# Side-chain replacements in a nanobody against a UPF0033 domain protein

The target was a UPF0033 domain-containing protein from Thermosynechococcus: METLDLRGTPCPLNFVRTKLRLQQLPPQQPLEVWLDAGEPIEQVPDSLRMAGYEVLRIEPRQDYFALQVQRPA

The starting binder was a 124-residue nanobody: QVQLVESGGGLVQAGGSLRLSCAASGRTSSLNAVGWFRQAPGKEREFVAAILLSIGFAYYADSVKGRFTISRDNAKNTVYLQMNSLKPEDTAVYYCAAQREDYISRSPEEYDYWGQGTQVTVSS

The predicted pose of the binder on its target:
Amino acid sequence: METLDLRGTPCPLNFVRTKLRLQQLPPQQPLEVWLDAGEPIEQVPDSLRMAGYEVLRIEPRQDYFALQVQRPA
Amino acid sequence: QVQLVESGGGLVQAGGSLRLSCAASGRTSSLNAVGWFRQAPGKEREFVAAILLSIGFAYYADSVKGRFTISRDNAKNTVYLQMNSLKPEDTAVYYCAAQREDYISRSPEEYDYWGQGTQVTVSS
Repeated sequence: METLDLRGTPCPLNFVRTKLRLQQLPPQQPLEVWLDAGEPIEQVPDSLRMAGYEVLRIEPRQDYFALQVQRPA
Repeated sequence: QVQLVESGGGLVQAGGSLRLSCAASGRTSSLNAVGWFRQAPGKEREFVAAILLSIGFAYYADSVKGRFTISRDNAKNTVYLQMNSLKPEDTAVYYCAAQREDYISRSPEEYDYWGQGTQVTVSS
């Protein structure tokens, strides 16, 4: 599973970079994205869902969150 | 080793509210995430909302965000789903599910324990 580290990257750039990487992946191939707590994890998953991507998992890490997201079929 | 019991379902008119409860018993200290799923006749279970028990982070399906609120009371080993502004399309059997892993998942197959379900019927 490919990982994209966006800790330290503010909204909306973190969302834009996630979308760009997802567009380079096949449908239904998950991408793991690392996001800061606060605004990034509160907004990026919702923004991705509204853009038509599938949010699969949200996992807390010690000081960030790991999001698993994919393009739909 | 963990039992989940849902309550609070019933019949309500569109625009109304219901509060579902999911009471956990047994080895509840092993649980890290709790979610609500729902199933209408002839359809697959769909994700509604989930919460991480340790930190209270909640995530919602698009169809319910802004109308439903998931919350927890760790002292009572109970998770709640407050459902406001109910619509006929919310009619389903609602299931509580819990897992030992510390993440929220939209996939029902990743949850270790399930309740029996509680019927919610929203009339127009």

The site combined a helical patch of the target (Ile41, Pro45, Asp46 and Arg49) with strand residues from Glu54 to Pro60, plus Phe65. The nanobody's CDR2 covered the nonpolar part, while its framework residues Asp62 and Lys65 formed salt bridges with target Arg49 and Asp46, respectively. CDR3 ran along the strand, making main-chain hydrogen bonds to target Leu56 and Ile58. Numbering is sequential along each chain and follows no antibody scheme.

None of these binders was made or assayed; all structures and binding effects were computed. Each variant was built on the best design so far, the baseline, and compared with it.

1. Y59F+E110N changed two binder contacts at once. Tyr59 in CDR2 lay against target Pro45, Val55 and Ile58 and hydrogen-bonded to Arg49, while Glu110 in CDR3 formed a salt bridge with target Arg57. The predicted effect on binding was strongly unfavorable, and the starting design remained the baseline. The variant could not be placed reliably on the target. Losing either polar interaction might have been responsible, and this pair alone could not distinguish them.

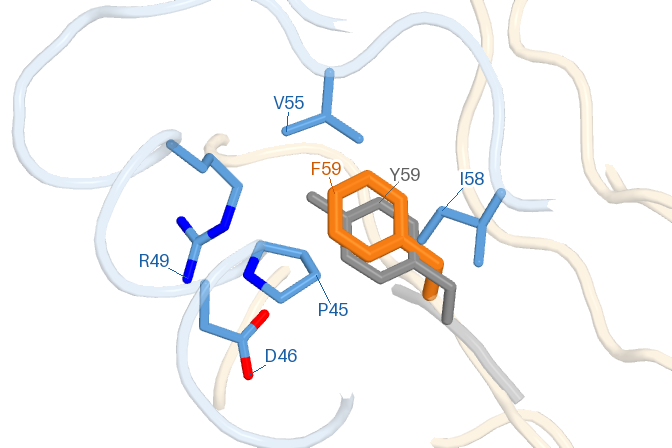
Y59F beside target Pro45, Asp46, Arg49, Val55 and Ile58, with the old side chain in gray, the new one in orange and target residues in blue. Dashes in these pictures mark polar contacts in a single prediction; the discussion ignores those that don't recur across predictions.

2. D102N neutralized a CDR3 aspartate that rested on target Pro60. In the model, this made the binder hold the target more tightly, and the variant became the baseline. Asn102 kept the same contact. An amide of nearly the same shape probably cost less to shield from water against a proline ring than a carboxylate did.

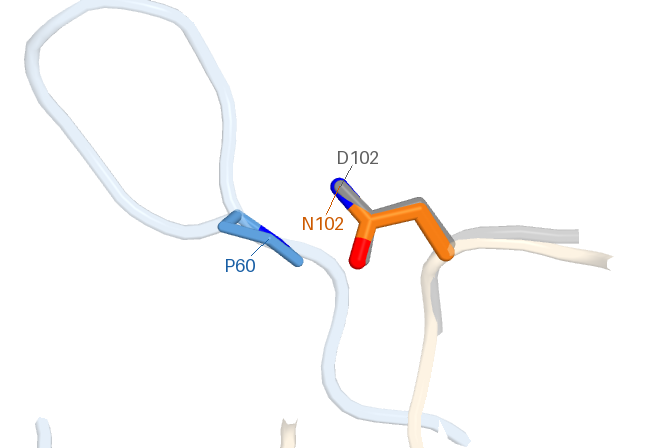
D102N beside target Pro60.

3. I55M+Y103R altered binder Ile55, which touched target Phe65, and binder Tyr103, which lay on target Arg57 and Glu59. The variant was predicted to outperform the baseline, and both replacements were carried forward. Met55 reached target Pro60 as well as Phe65, and Arg103 stayed against the acidic target Glu59, though near the like charge of Arg57. Binder Glu110 gained packing against that arginine, while binder Tyr60, Lys65 and Arg106 each lost a contact. Methionine's reach or the new charge beside the glutamate may have helped, but neither was tried alone.

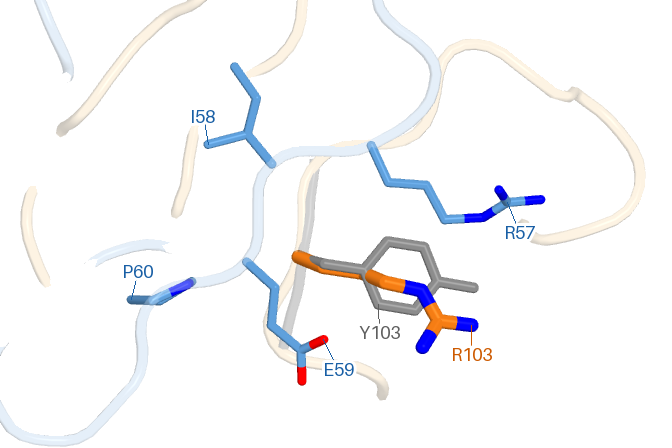
Y103R beside target Arg57, Ile58, Glu59 and Pro60.

4. I104V shortened a CDR3 residue whose backbone hydrogen-bonded to that of target Ile58. Following this replacement, computed binding was greatly reduced, and Ile104 stayed. Val104 kept the hydrogen bond and even packed against target Ile58, and binder Tyr59 gained contact with target Arg49. These contacts did not explain the loss.

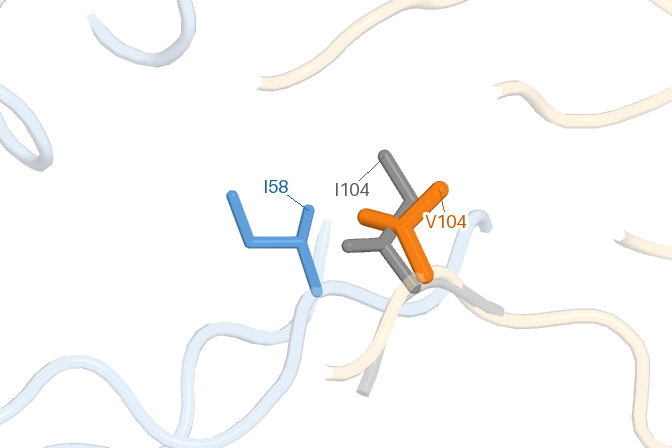
I104V beside target Ile58.

5. Y59Q put a flexible amide in place of the binder ring lying on target Pro45, Val55 and Ile58. Binding was expected to be neither stronger nor weaker, so the baseline stood. Of those three partners, Gln59 retained only Ile58. Several contacts shifted elsewhere, including a new one between binder Phe57 and target Phe65, which may have offset the lost packing.

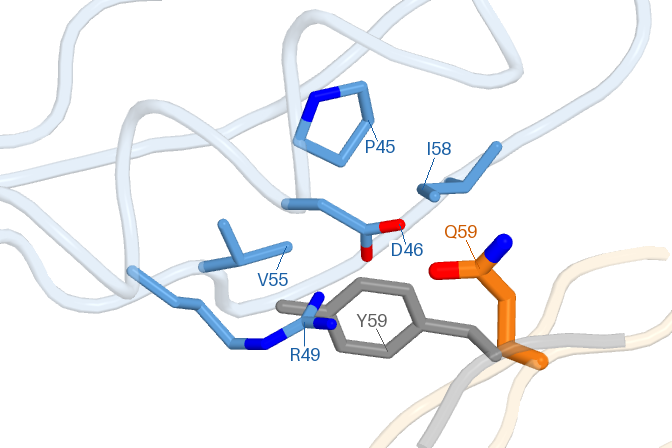
Y59Q beside target Pro45, Asp46, Arg49, Val55 and Ile58.

6. E110Y replaced the binder glutamate that both leaned on target Arg57 and paired with its charge. The modelled complex was severely destabilized, and the variant was dropped. No dependable binding arrangement emerged, suggesting that an aromatic ring could not stand in for the salt bridge.

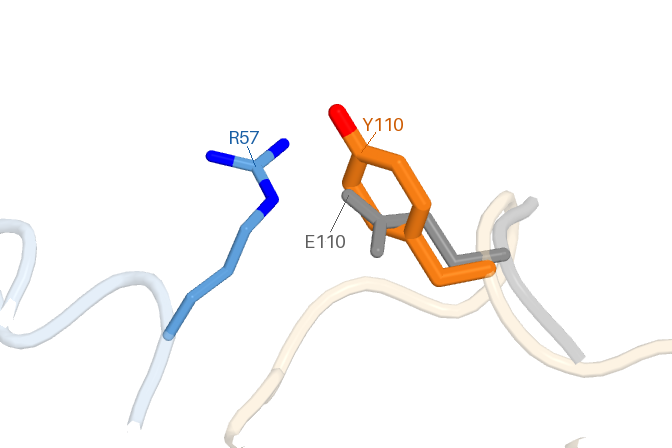
E110Y beside target Arg57, with the variant superimposed on the earlier design's pose.

7. E110N exchanged the same acidic partner of target Arg57 for a small neutral amide. Its predicted effect was also strongly unfavorable, and Glu110 stayed. The binder again lacked a well-defined position, so polarity without the glutamate's charge and reach seemed insufficient. This replacement alone was enough to account for the result of the first variant.

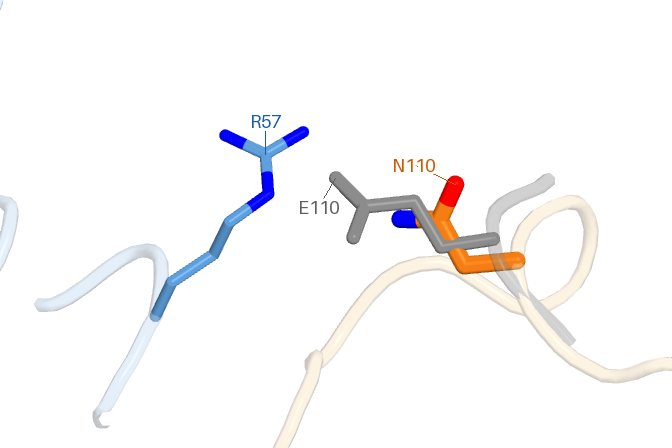
E110N beside target Arg57.

8. S107F placed a large ring at a CDR3 position where serine had made no consistent target contact. It rendered the binder much stickier toward the target in the prediction, and it joined the baseline. Phe107 lay against target Leu56 and Arg57. The ring probably covered the leucine and the nonpolar stem of the arginine, adding buried surface beside the existing salt bridge.

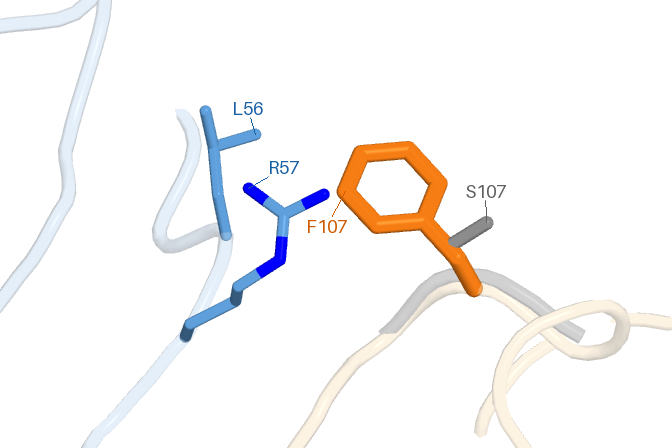
S107F beside target Leu56 and Arg57.

9. E110K reversed the binder charge paired with target Arg57. The variant fell far short of the baseline in computed binding and was discarded. It gave no trustworthy docking geometry. Repulsion may have contributed, but the neutral replacements had also fared very poorly, so the missing salt bridge was the simplest common explanation.

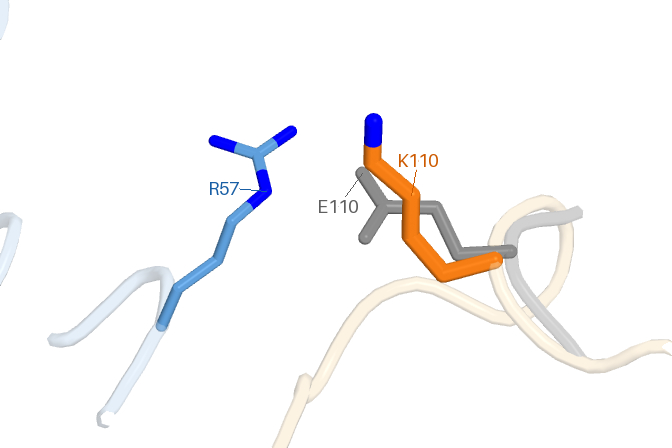
E110K beside target Arg57, with the variant superimposed on the earlier design's pose.

10. N102F+F107W enlarged two CDR3 residues: Asn102, on target Pro60, and Phe107, on target Leu56 and Arg57. Predicted binding dropped sharply, and neither replacement was kept. Phe102 still touched the proline, whereas Trp107 retained the leucine but lost the arginine. A poorly fitting indole or excess bulk at position 102 could have been responsible; their effects were not separated.

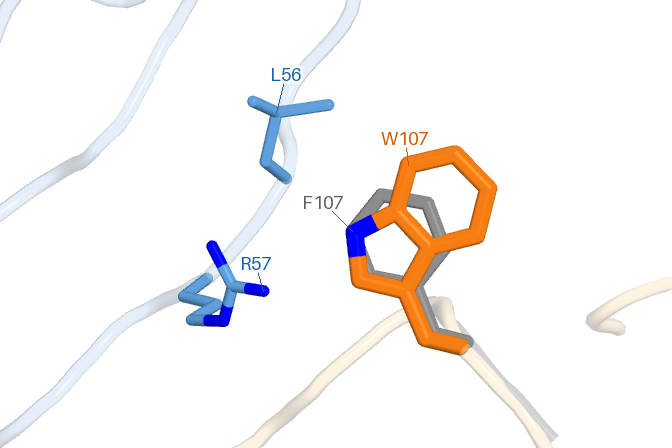
F107W beside target Leu56 and Arg57.

11. M55N put a short polar side chain where the CDR2 methionine spanned target Pro60 and Phe65. The model gave reason to expect weaker binding, and Met55 stayed. Asn55 only grazed those two residues, probably lacking the length and nonpolar surface to cover their rings.

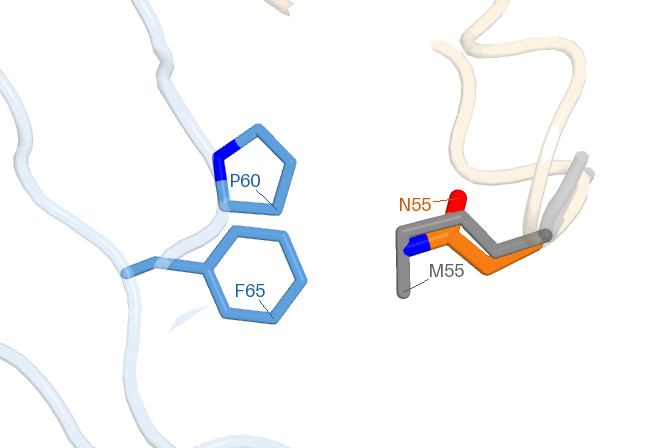
M55N beside target Pro60 and Phe65.

12. M55R+Y59W changed binder Met55, on target Pro60 and Phe65, together with binder Tyr59, on target Pro45, Val55 and Ile58. The computed outcome was a less stable complex, and the pair was set aside. Arg55 kept the proline contact and hydrogen-bonded to the backbone of target Arg61, but left Phe65. Trp59 added target Asp46 and Arg49 to the tyrosine's contacts. Uncovering the phenylalanine may have outweighed these gains, though neither replacement could be singled out.

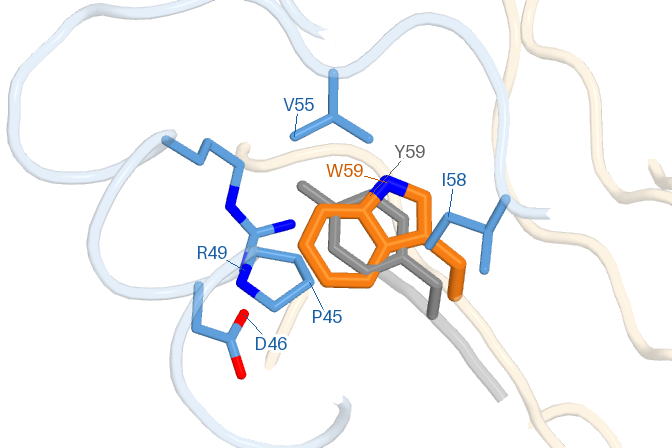
Y59W beside target Pro45, Asp46, Arg49, Val55 and Ile58.

13. L52Y enlarged the CDR2 leucine that sat against target Pro60. The effect on predicted binding was highly unfavorable, and Leu52 was retained. Tyr52 still met the proline and added a hydrogen bond to the backbone of target Ile58. Some packing was gained elsewhere, but binder Asp62 lost its salt bridge with target Arg49. The larger ring may have shifted how the nanobody sat on the site.

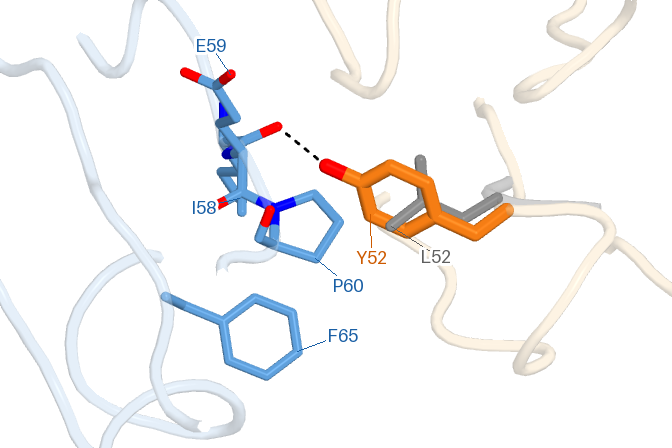
L52Y beside target Ile58, Glu59, Pro60 and Phe65.

14. F107R swapped the binder ring on target Leu56 and Arg57 for a positively charged side chain. This left the modelled binder with a much weaker hold, and Phe107 stayed. Arg107 lost both packing contacts and brought like charge near target Arg57, although binder Arg103 now touched that residue. Lost nonpolar coverage was the likely cost, perhaps compounded by repulsion.

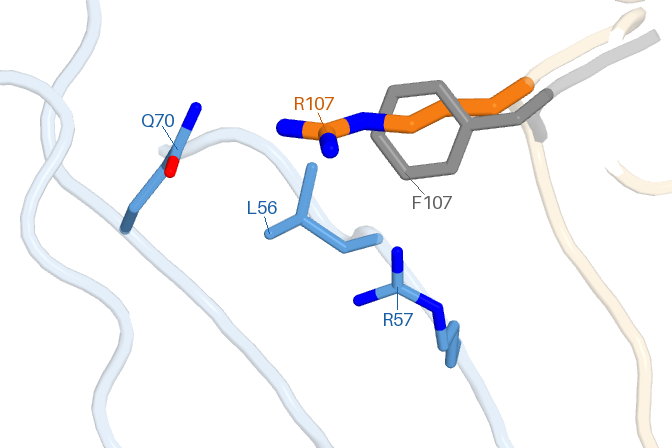
F107R beside target Leu56, Arg57 and Gln70.

15. Y59F removed only the hydroxyl from the binder tyrosine on target Pro45, Val55 and Ile58. The variant was predicted to perform like the baseline, which was kept. Phe59 held those contacts and added target Asp46 and Arg49, while binder Arg106 gained a salt bridge with target Glu54. The hydroxyl, which no longer hydrogen-bonded to the target in this baseline, appeared dispensable.

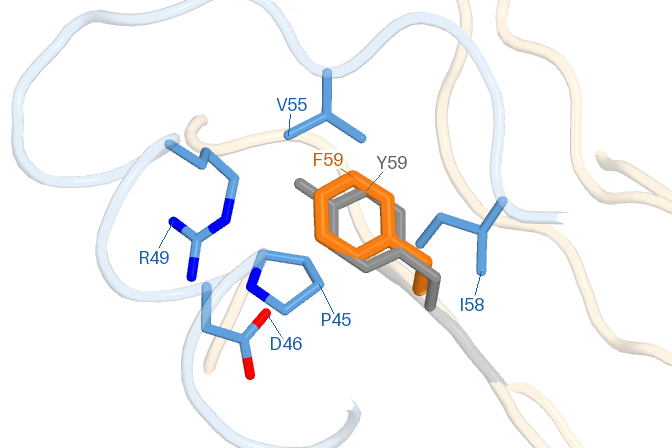
Y59F beside target Pro45, Asp46, Arg49, Val55 and Ile58.

16. F107N put a small neutral amide in place of the CDR3 ring covering target Leu56 and Arg57. Afterward, computed binding was greatly diminished, and the variant was dropped. Asn107 merely brushed the arginine. Since no charge had been introduced, losing the ring's packing seemed sufficient for a large penalty.

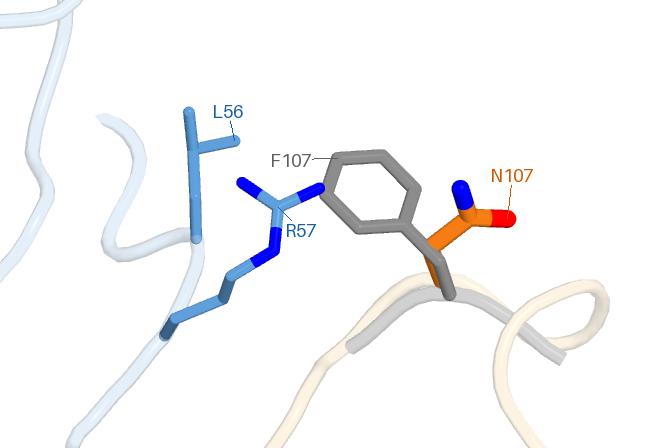
F107N beside target Leu56 and Arg57.

17. Y59N shortened the binder side chain resting on target Pro45, Val55 and Ile58. Binding was expected to weaken, and Tyr59 stayed. Asn59 touched target Ile58 and hydrogen-bonded to Arg49, which lost its salt bridge to binder Asp62. Glutamine had given up the same packing without penalty, so the broken salt bridge was the more plausible cause.

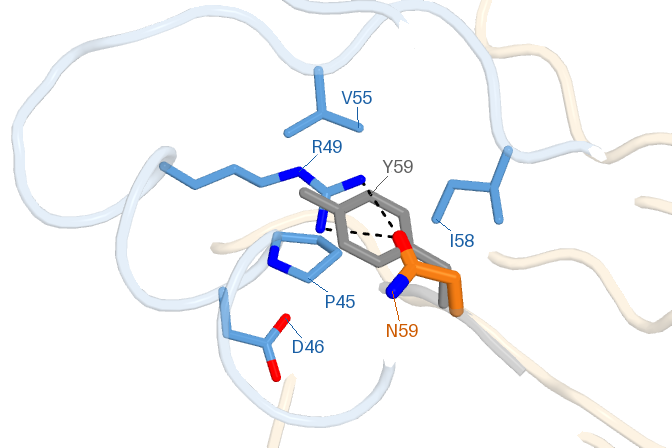
Y59N beside target Pro45, Asp46, Arg49, Val55 and Ile58.

18. S105T added a methyl group to a CDR3 serine that only skimmed target Leu56 and Arg57. The predicted stability of the complex was essentially unchanged, and the baseline stood. Thr105 made equally marginal contact, so the methyl probably found little to bury.

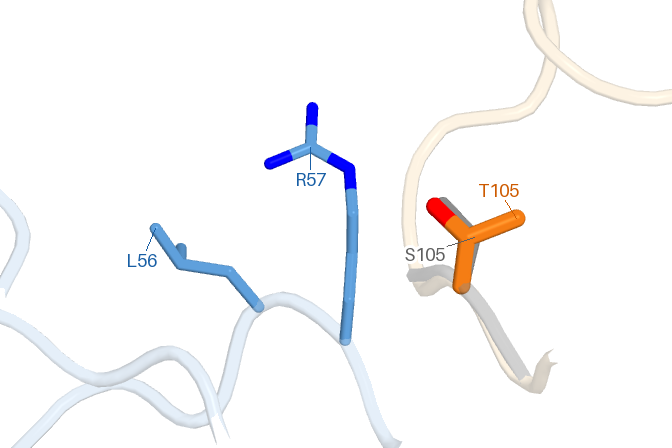
S105T beside target Leu56 and Arg57.

The best design was variant 8, which carried I55M+D102N+Y103R+S107F and was predicted to bind far better than the starting nanobody: QVQLVESGGGLVQAGGSLRLSCAASGRTSSLNAVGWFRQAPGKEREFVAAILLSMGFAYYADSVKGRFTISRDNAKNTVYLQMNSLKPEDTAVYYCAAQRENRISRFPEEYDYWGQGTQVTVSS

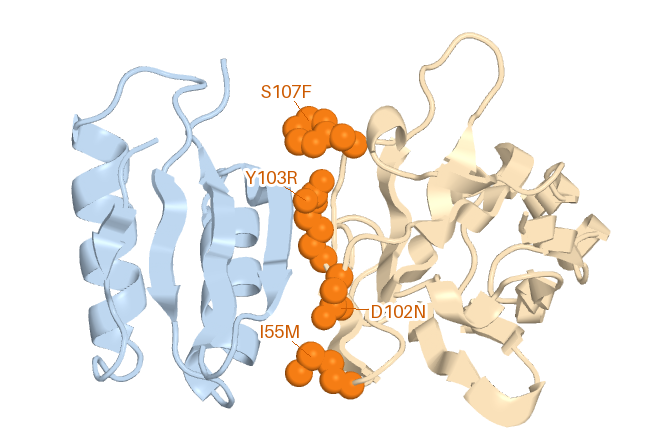
The whole final complex, with the target in pale blue, the binder in pale orange and the side chains that differ from the start as orange spheres.

The predictions favored a binder that paired its CDR3 backbone with target Leu56 and Ile58 and engaged target Arg57 in two ways. Binder Glu110 supplied the opposite charge, and binder Phe107 laid a ring across the arginine and the neighboring leucine. Neutral or positive residues at 110, and polar or positive ones at 107, carried large predicted penalties. Binder position 104 favored isoleucine over valine, for reasons the contacts did not reveal.

Around target Pro60 and Phe65, the models favored leucine over tyrosine at binder position 52, a long nonpolar methionine at 55 and a neutral amide over an acid at 102. Binder Arg103 was accommodated beside target Glu59, though its own contribution remained unknown. Toward the helical patch, binder position 59 accepted tyrosine, phenylalanine or glutamine, but did less well with asparagine. The best design retained the salt bridges from binder Asp62 and Lys65 to target Arg49 and Asp46. The predictions favored preserving these established interactions over adding bulk or hydrogen bonds at their expense.